A minibinder against a phosphoribosyl transferase

A tryptophan on a helix near the amino terminus of a phosphoribosyl transferase marked one end of the binding site. From there the site ran past leucines to a mixed surface of aromatic rings and charged side chains. The starting binder had 74 residues in four helices. All structures and binding outcomes described here came from computation, and none was measured.

Target sequence: MIKGLNWLSTLMELKVNSEKAAGVCVACLHPNAINGLCDACQHDLPVNHWSCKACALPLPWAANNHLCGQCLTDPPPFSRAVIPWRYQFPVDSIIGRYKYNRQRKFARPLIAGLGQQLETQLAAGHLPRPDLLIPAPMHPQRRRSRGFNQAQEIAEELGSRLGVPVASGLVRRTRKARSQRELNRDERLKNLQGLFQLQGKVPMKVAIVDDVVTTGATARTLAGLLAQHGARDIQIWALARTPG

Starting binder: SISKEMIRIFLKLFRDIYKNIGSSNIMKKILKKVIKDAEDLPDDKKFFEEVLEVHEENYGDMDEVFEFIESKIQ

In silico complex, binder last:
């Protein structure tokens, strides 16, 4: 027996087992899941209760009006982020299936939850109403391989729900110049500065829409560009935020 | 070093699993299992450790993980 086959045998077994996961809840394995979750597990999704008031970075404790270390040290060019869920199991599974199955139904409960939170905060006067939703642009190579931009689809659903127009082609992501693993921190910042190009006028109040906010670097870079071109109130709306 | 052919096989299986499961955290656990199963293959193990490092450095962004793996086939 060739010893190099152990990891290959493991992956082949996991592939076969993963094919059996369709139709069951990813969290509890109960059959008859809709969009990857049964009703009970959908009720128990990891809500982003305690988070940075600027970038929504999850916090491990109850902290009202608290800023994370990054936002304290280097205030972002956006005023706030609304991100209802933490990017962890099972939310990461739901978002991953949405991206790879091209079926909006996998993200529908998450998008509805974001829409509800936005409606509540807008009605209460806690958020300014944006004039335009700006979906985060996708790298052209990734757009070609995936066949759609999930941020665009999320923005269109929110825009329809909230009565806010959605930008089409306002921001273009330029080609990826170099792998970020090759770059130190300063080089990464300069590499990001050239990543986006505006194709038109920017209103004073905008919301950038994305599926997941990880480090917040994309959000900061795009928001900085929008601020340089006239935006005065920039919000970030996304489904999920990674823990720091 | 691990051959490009073996990387292509890994990429196909790893991507197929992710398409079915969709969970970045489960893919991280799978990488840890694969690293353990590659204990007697230092070049393979080193490659999988790099994949895990990319996953951790990018906070579980699987697009970055797949782009890294694809870069090793070029």
């Amino acid at each position: 027996m060739i010893k190099g086959l152990n990891w290959l045998s493991t992956l082949m077994e996991l592939k076969v087992n993963s094919e059996k996961a369709a139709g069951v809840c990813v969290a509890c394995l109960h059959p008859n899941a809709i969009n990857g979750l049964c009703d009970a597990c959908q009720h128990d999704l990891p809500v982003n209760h305690w988070s940075c008031k600027a970038c929504a970075l999850p916090l491990p404790w109850a902290a009202n009006n608290h800023l994370c270390g990054q936002c304290l040290t280097d205030p972002p060019p956006f005023s706030r982020a609304v991100i209802p869920w933490r990017y962890q199991f099972p939310v990461d599974s739901i978002i991953g299936r949405y991206k790879y199955n091209r079926q909006r139904k996998f993200a529908r409960p998450l998008i509805a939850g974001l829409g509800q939170q936005l409606e509540t905060q807008l009605a209460a006067g806690h958020l300014p109403r944006p004039d335009l939703l700006i979906p985060a642009p996708m790298h052209p190579q990734r757009r070609r391989s995936r066949g759609f931009n999930q941020a665009q689809e999320i923005a269109e659903e929110l825009g329809s729900r909230l009565g806010v127009p959605v930008a089409s082609g306002l921001v273009r992501r330029t080609r990826k110049a170099r792998s970020q693993r090759e770059l130190n921190r300063d080089e990464r910042l300069k590499n990001l500065q050239g990543l986006f190009q505006l194709q038109g006028k920017v209103p004073m109040k905008v919301a950038i829409v994305d599926d997941v906010v990880t480090t917040g670097a994309t959000a900061r870079t795009l928001a900085g560009l929008l601020a340089q071109h006239g935006a005065r109130d920039i919000q970030i709306w996304a489904l999920a935020r990674t823990p720091g | 070093s691990i051959s490009k052919e073996m990387i292509r096989i890994f990429l196909k299986l790893f991507r197929d699993i992710y398409k079915n499961i969709g969970s970045s955290n489960i893919m991280k656990k799978i990488l840890k299992k694969v690293i353990k199963d590659a204990e007697d293959l230092p070049d393979d193990k080193k490659f999988f450790e790099e994949v895990l490092e990319v996953h951790e450095e990018n906070y579980g962004d699987m697009d970055e993980v797949f782009e890294f793996i694809e870069s090793k086939i070029q």

1. The first design made Leu13Trp in the binder's first helix, where leucine had rested against target Leu11 and Lys15. Given this mutation, the binder was predicted to bind about as well as before. Tryptophan kept both contacts and reached target Leu8 and Met12, but binder Val34 lost target Leu11, so the added surface may have been offset. The starting binder remained the working design.

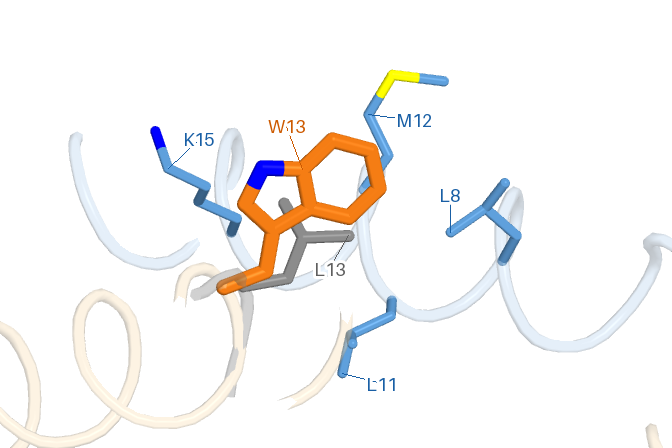
Leu13Trp beside target Leu8, Leu11, Met12 and Lys15, with the old side chain gray, the new one orange and target residues blue. The close-ups each come from a single predicted structure, whose polar contacts are dashed; a bond that most other predictions lack is treated as absent in the text.

2. Met6Asn, Asn25Ser and Glu64Trp came together. Methionine had touched target Trp7, asparagine had hydrogen-bonded to target Asp92, and glutamate had formed a salt bridge with target Arg142. The computed verdict was a gain, and this became the working design. The first two positions kept their partners, while Trp64 traded the salt bridge for packing against target Gln180. Its broad ring may have helped, although no mutation was tested alone.

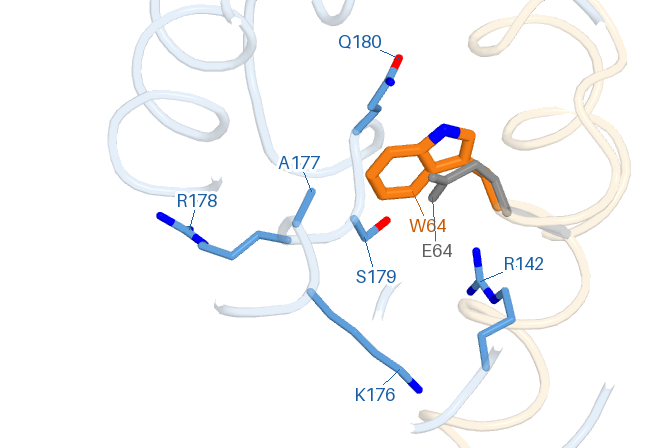
Glu64Trp with target Arg142 and the stretch from Lys176 to Gln180.

3. Tyr18Phe and Ile21Trp altered the end of the first helix. Tyrosine had lain against target Tyr100; isoleucine had touched target Ser18, its backbone hydrogen-bonded to target Ser93 and Arg97. The modelled interaction gained strength, and both mutations were carried forward. The partners were initially unchanged, leaving the gain unexplained, though later models also placed Trp21 against target Ala21 and Val26, suggesting better nonpolar coverage.

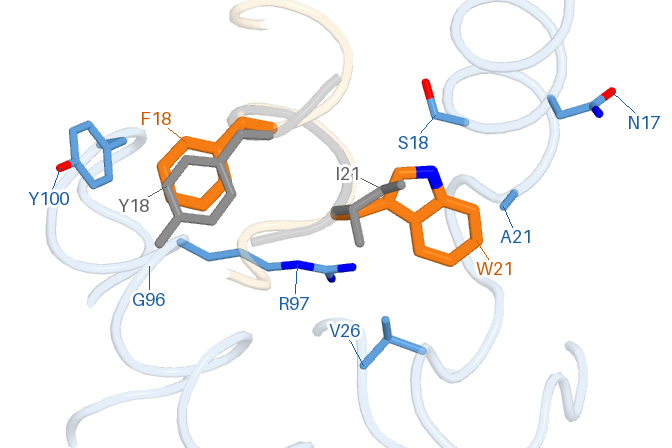
Ile21Trp and Tyr18Phe near target Ser18, Ala21, Val26, Arg97 and Tyr100.

4. Phe10Tyr, Ser25Leu and Phe48Val followed. Both phenylalanines had packed against target Trp7, Phe10 also meeting target Leu11, while serine had hydrogen-bonded to target Asp92. With these mutations, the binder was expected to bind far worse, and they were dropped. No reliable bound arrangement emerged. Disturbed packing around the tryptophan or a lost hydrogen-bond donor could each have contributed.

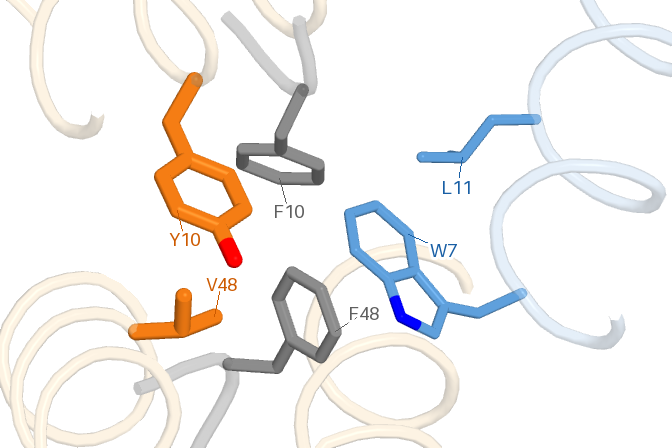
Phe10Tyr and Phe48Val with target Trp7 and Leu11.

5. Asp63Glu lengthened an acidic side chain in the fourth helix. Aspartate had formed salt bridges with target Arg142 and Arg146 and hydrogen bonds with target Tyr100. The prediction was a large loss, so aspartate stayed. Glutamate preserved the salt bridges but merely packed against the tyrosine. Charge alone was apparently insufficient: one extra methylene probably spoiled the local fit.

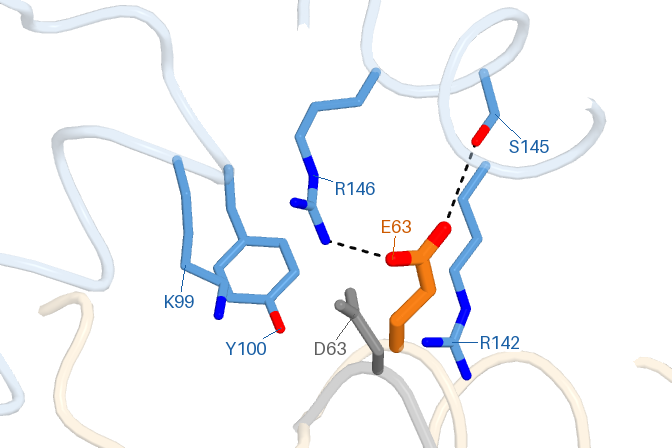
Asp63Glu among target Lys99, Tyr100, Arg142 and Arg146.

6. The next design combined Lys19His, Ser24Lys and Asp63Leu. The backbones of the lysine and serine had hydrogen-bonded to target Asn101 and Asp92, respectively, and aspartate had held the arginine pair and Tyr100. The predicted interaction weakened sharply, and the design was discarded. The binder shifted: His19 and Lys24 had no stable partners, Leu63 only grazed target Ser145, and hydrogen bonds from binder Trp21 and Ser23 disappeared. Removing the charge facing two arginines was a plausible, though not isolated, cause.

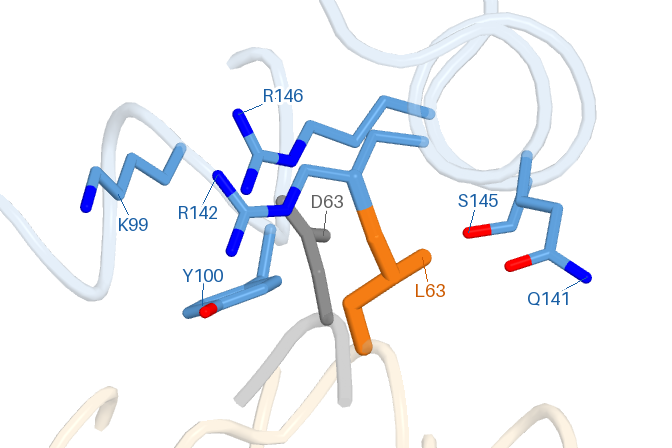
Asp63Leu near target Tyr100, Arg142, Ser145 and Arg146.

7. Ser24Pro changed the start of the second helix, where the serine backbone had hydrogen-bonded to target Asp92. Given proline, the binder was predicted to bind better, and this became the working design. Proline, which has no backbone NH, packed against the aspartate instead. Farther away, binder Trp64 settled against target Arg142, and binder Asp63 exchanged a hydrogen bond to target Tyr100 for packing. Proline suits the first turn of a helix and may have steadied this junction.

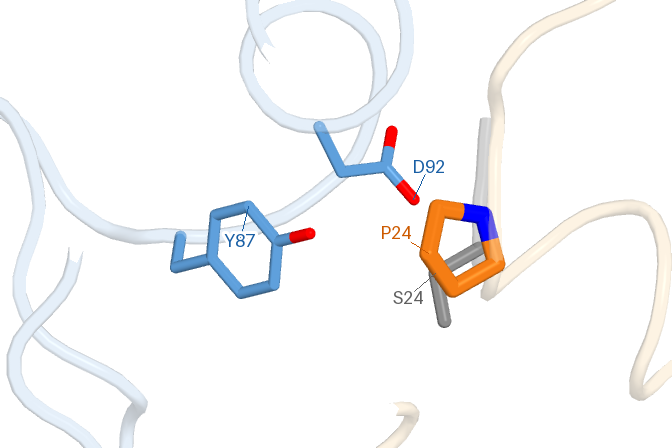
Ser24Pro beside target Tyr87 and Asp92.

8. Met62Tyr replaced a fourth-helix residue that had only brushed target Tyr100. The computed verdict was a loss, and methionine was retained. Tyrosine made no closer contact, and neighbouring binder Asp61 lost its salt bridge to target Arg142. The rigid ring may have unsettled the adjoining loop.

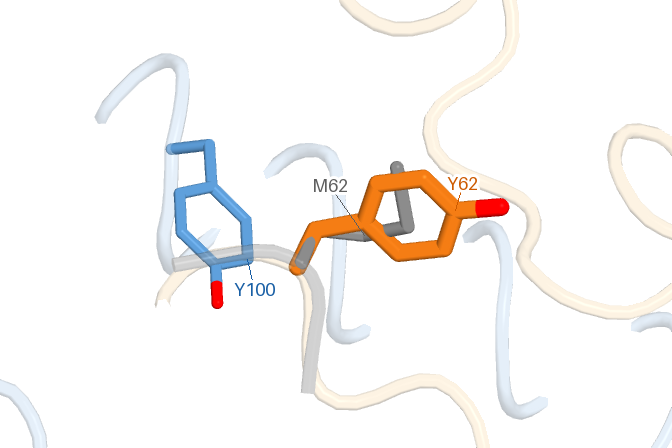
Met62Tyr near target Tyr100.

9. Leu41Val shortened a loop residue that had been in marginal contact with target Trp7. The modelled interaction kept roughly its strength, and the working design stood. Valine just reached target Leu5, while binder Ala38 and Asp44 gained packing against the tryptophan. The position seemed too peripheral for this change to matter.

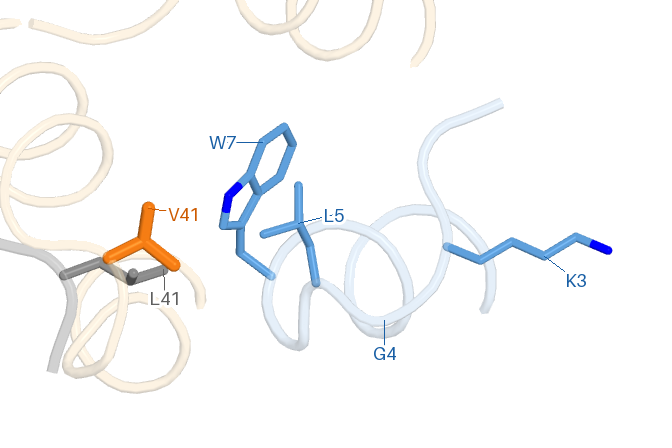
Leu41Val with target Lys3, Gly4, Leu5 and Trp7.

10. Ile17Val, in the first helix, accompanied Asp61Tyr, in the last loop. Isoleucine had packed against target Leu14 and Lys15, and aspartate had paired with target Arg142. With both mutations, binding was expected to be much poorer, and neither was kept. Valine no longer reached the leucine, tyrosine lay against target Thr214 instead, and the salt bridge from binder Glu53 to target Arg181 vanished. Reduced packing and lost charge pairing were both plausible causes.

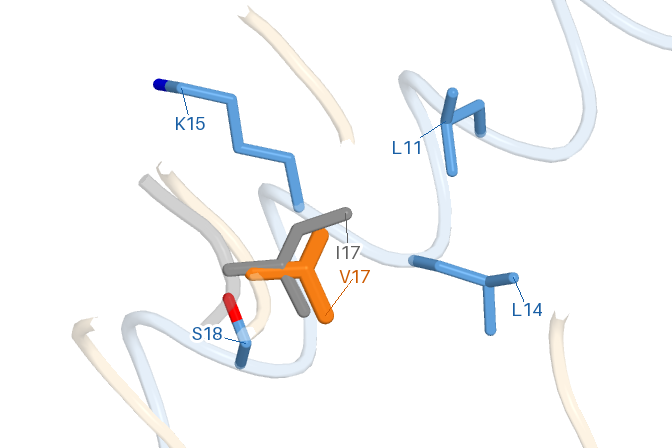
Ile17Val facing target Leu11, Leu14, Lys15 and Ser18.

11. Asp40Gln and Trp64Tyr were made together. The loop aspartate had lacked a consistent partner, whereas tryptophan had rested on target Arg142. The predicted result was a loss, and the pair was set aside. Glutamine likewise found no partner, and tyrosine scarcely met the arginine. The smaller ring, offering less surface to that side chain, was the likelier cause.

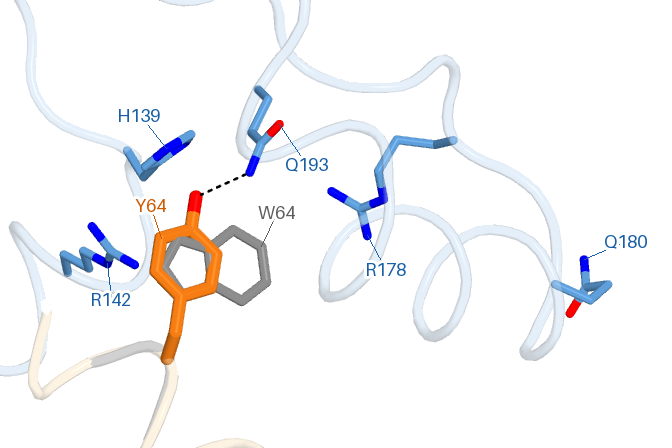
Trp64Tyr near target His139, Arg142, Arg178 and Gln180.

12. Lys19Gln, Lys33Gln and Phe48Trp each changed a different helix. The backbone of Lys19 had bonded to target Asn101, Lys33 had touched target Thr10, and Phe48 had packed against target Trp7. The computed interaction lost a great deal of strength, so none was adopted. Gln19 kept its bond and added packing, while Gln33 nearly lost the threonine. Trp48 still met target Trp7, but binder Val34 and Asp44 lost their contacts with it, suggesting crowding by the larger ring, although the effects could not be separated.

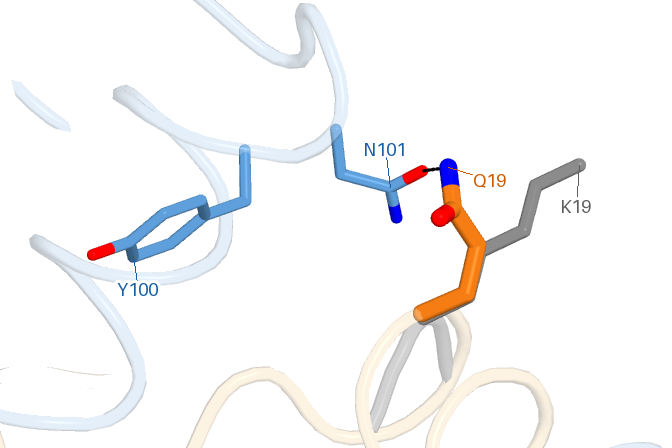
Lys19Gln beside target Tyr100 and Asn101.

13. Trp21Ser replaced the binder ring that had covered target Ser18, Ala21 and Val26. Given serine, the binder was predicted to bind far worse, and tryptophan stayed. The backbone hydrogen bonds to target Ser93 and Arg97 survived, but all the packing at this position disappeared. The side chain's nonpolar bulk evidently mattered.

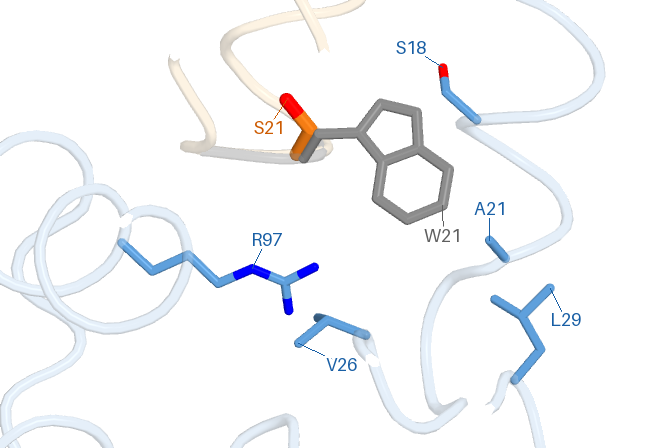
Trp21Ser with target Ser18, Ala21, Val26, Leu29 and Arg97.

14. Trp21Asp put an acid in place of the same ring, over the same three target residues. The computed verdict was a heavy loss, leaving the working design unchanged. No dependable binding position was found. Aspartate, small like serine, probably left the patch uncovered while also bringing charge to a largely nonpolar surface.

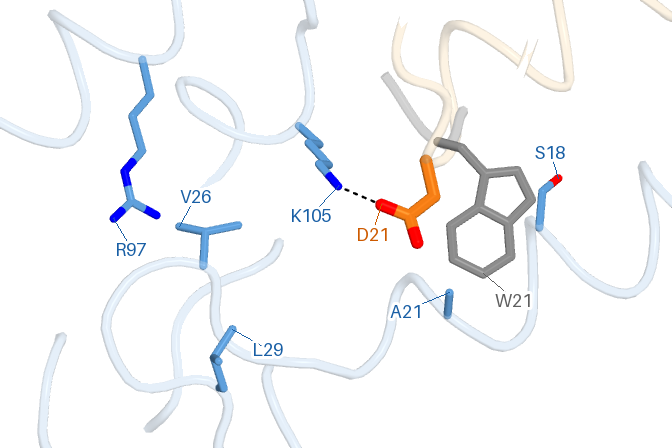
Trp21Asp near target Ser18, Ala21, Val26, Arg97 and Lys105.

15. Leu13Ile was paired with Ser23Asp. Leucine had touched target Leu11 and Lys15; the loop serine had packed against target Phe89 and Ser93 and hydrogen-bonded to target Asp92. The modelled interaction weakened greatly, and both mutations were dropped. Isoleucine kept its contacts. Asp23 bonded to Ser93 but lost Asp92 and Phe89, and binder Trp21 lost its backbone hydrogen bonds. Repulsion between the two aspartates was a likely, though unproven, explanation.

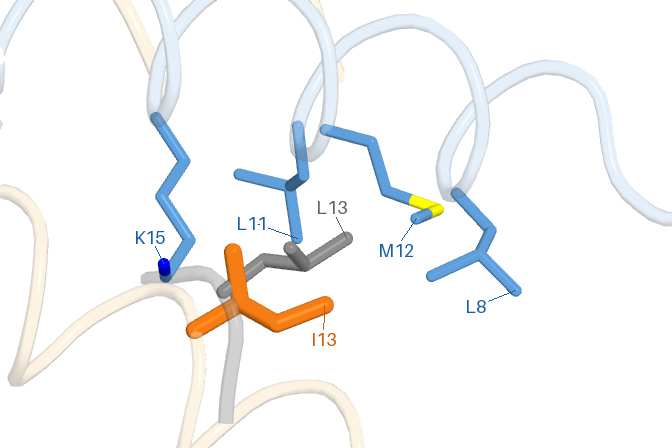
Leu13Ile beside target Leu8, Leu11, Met12 and Lys15.

The best design overall was the seventh, carrying Met6Asn, Tyr18Phe, Ile21Trp, Ser24Pro, Asn25Ser and Glu64Trp. It was predicted to bind far better than the starting binder, with a confidently modelled interface.

Final binder: SISKENIRIFLKLFRDIFKNWGSPSIMKKILKKVIKDAEDLPDDKKFFEEVLEVHEENYGDMDWVFEFIESKIQ

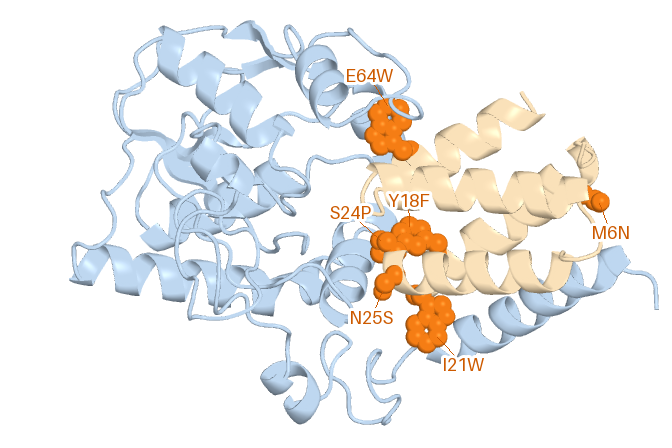
The final complex, with the target pale blue, the binder pale orange and side chains differing from the start as orange spheres.

The predictions favored nonpolar cover for target Trp7, Leu11 and Leu14, supplied by binder Phe10, Ile17, Val34 and Phe48, and a large ring at binder position 21 over target Ala21 and Val26. Around target Asp92, they favored small hydrogen-bond donors at binder positions 23 and 25 with proline between. Target Arg142 was best met by binder Asp61, Asp63 and Trp64, with the short acid at 63 also pairing with target Arg146. They disfavored small polar residues at binder position 21, glutamate at 63 and tyrosine at 62. Less certainly, since these mutations came in combinations, they also argued against an acid at 23, a smaller ring at 64, and resizing the side chains at 17 and 48.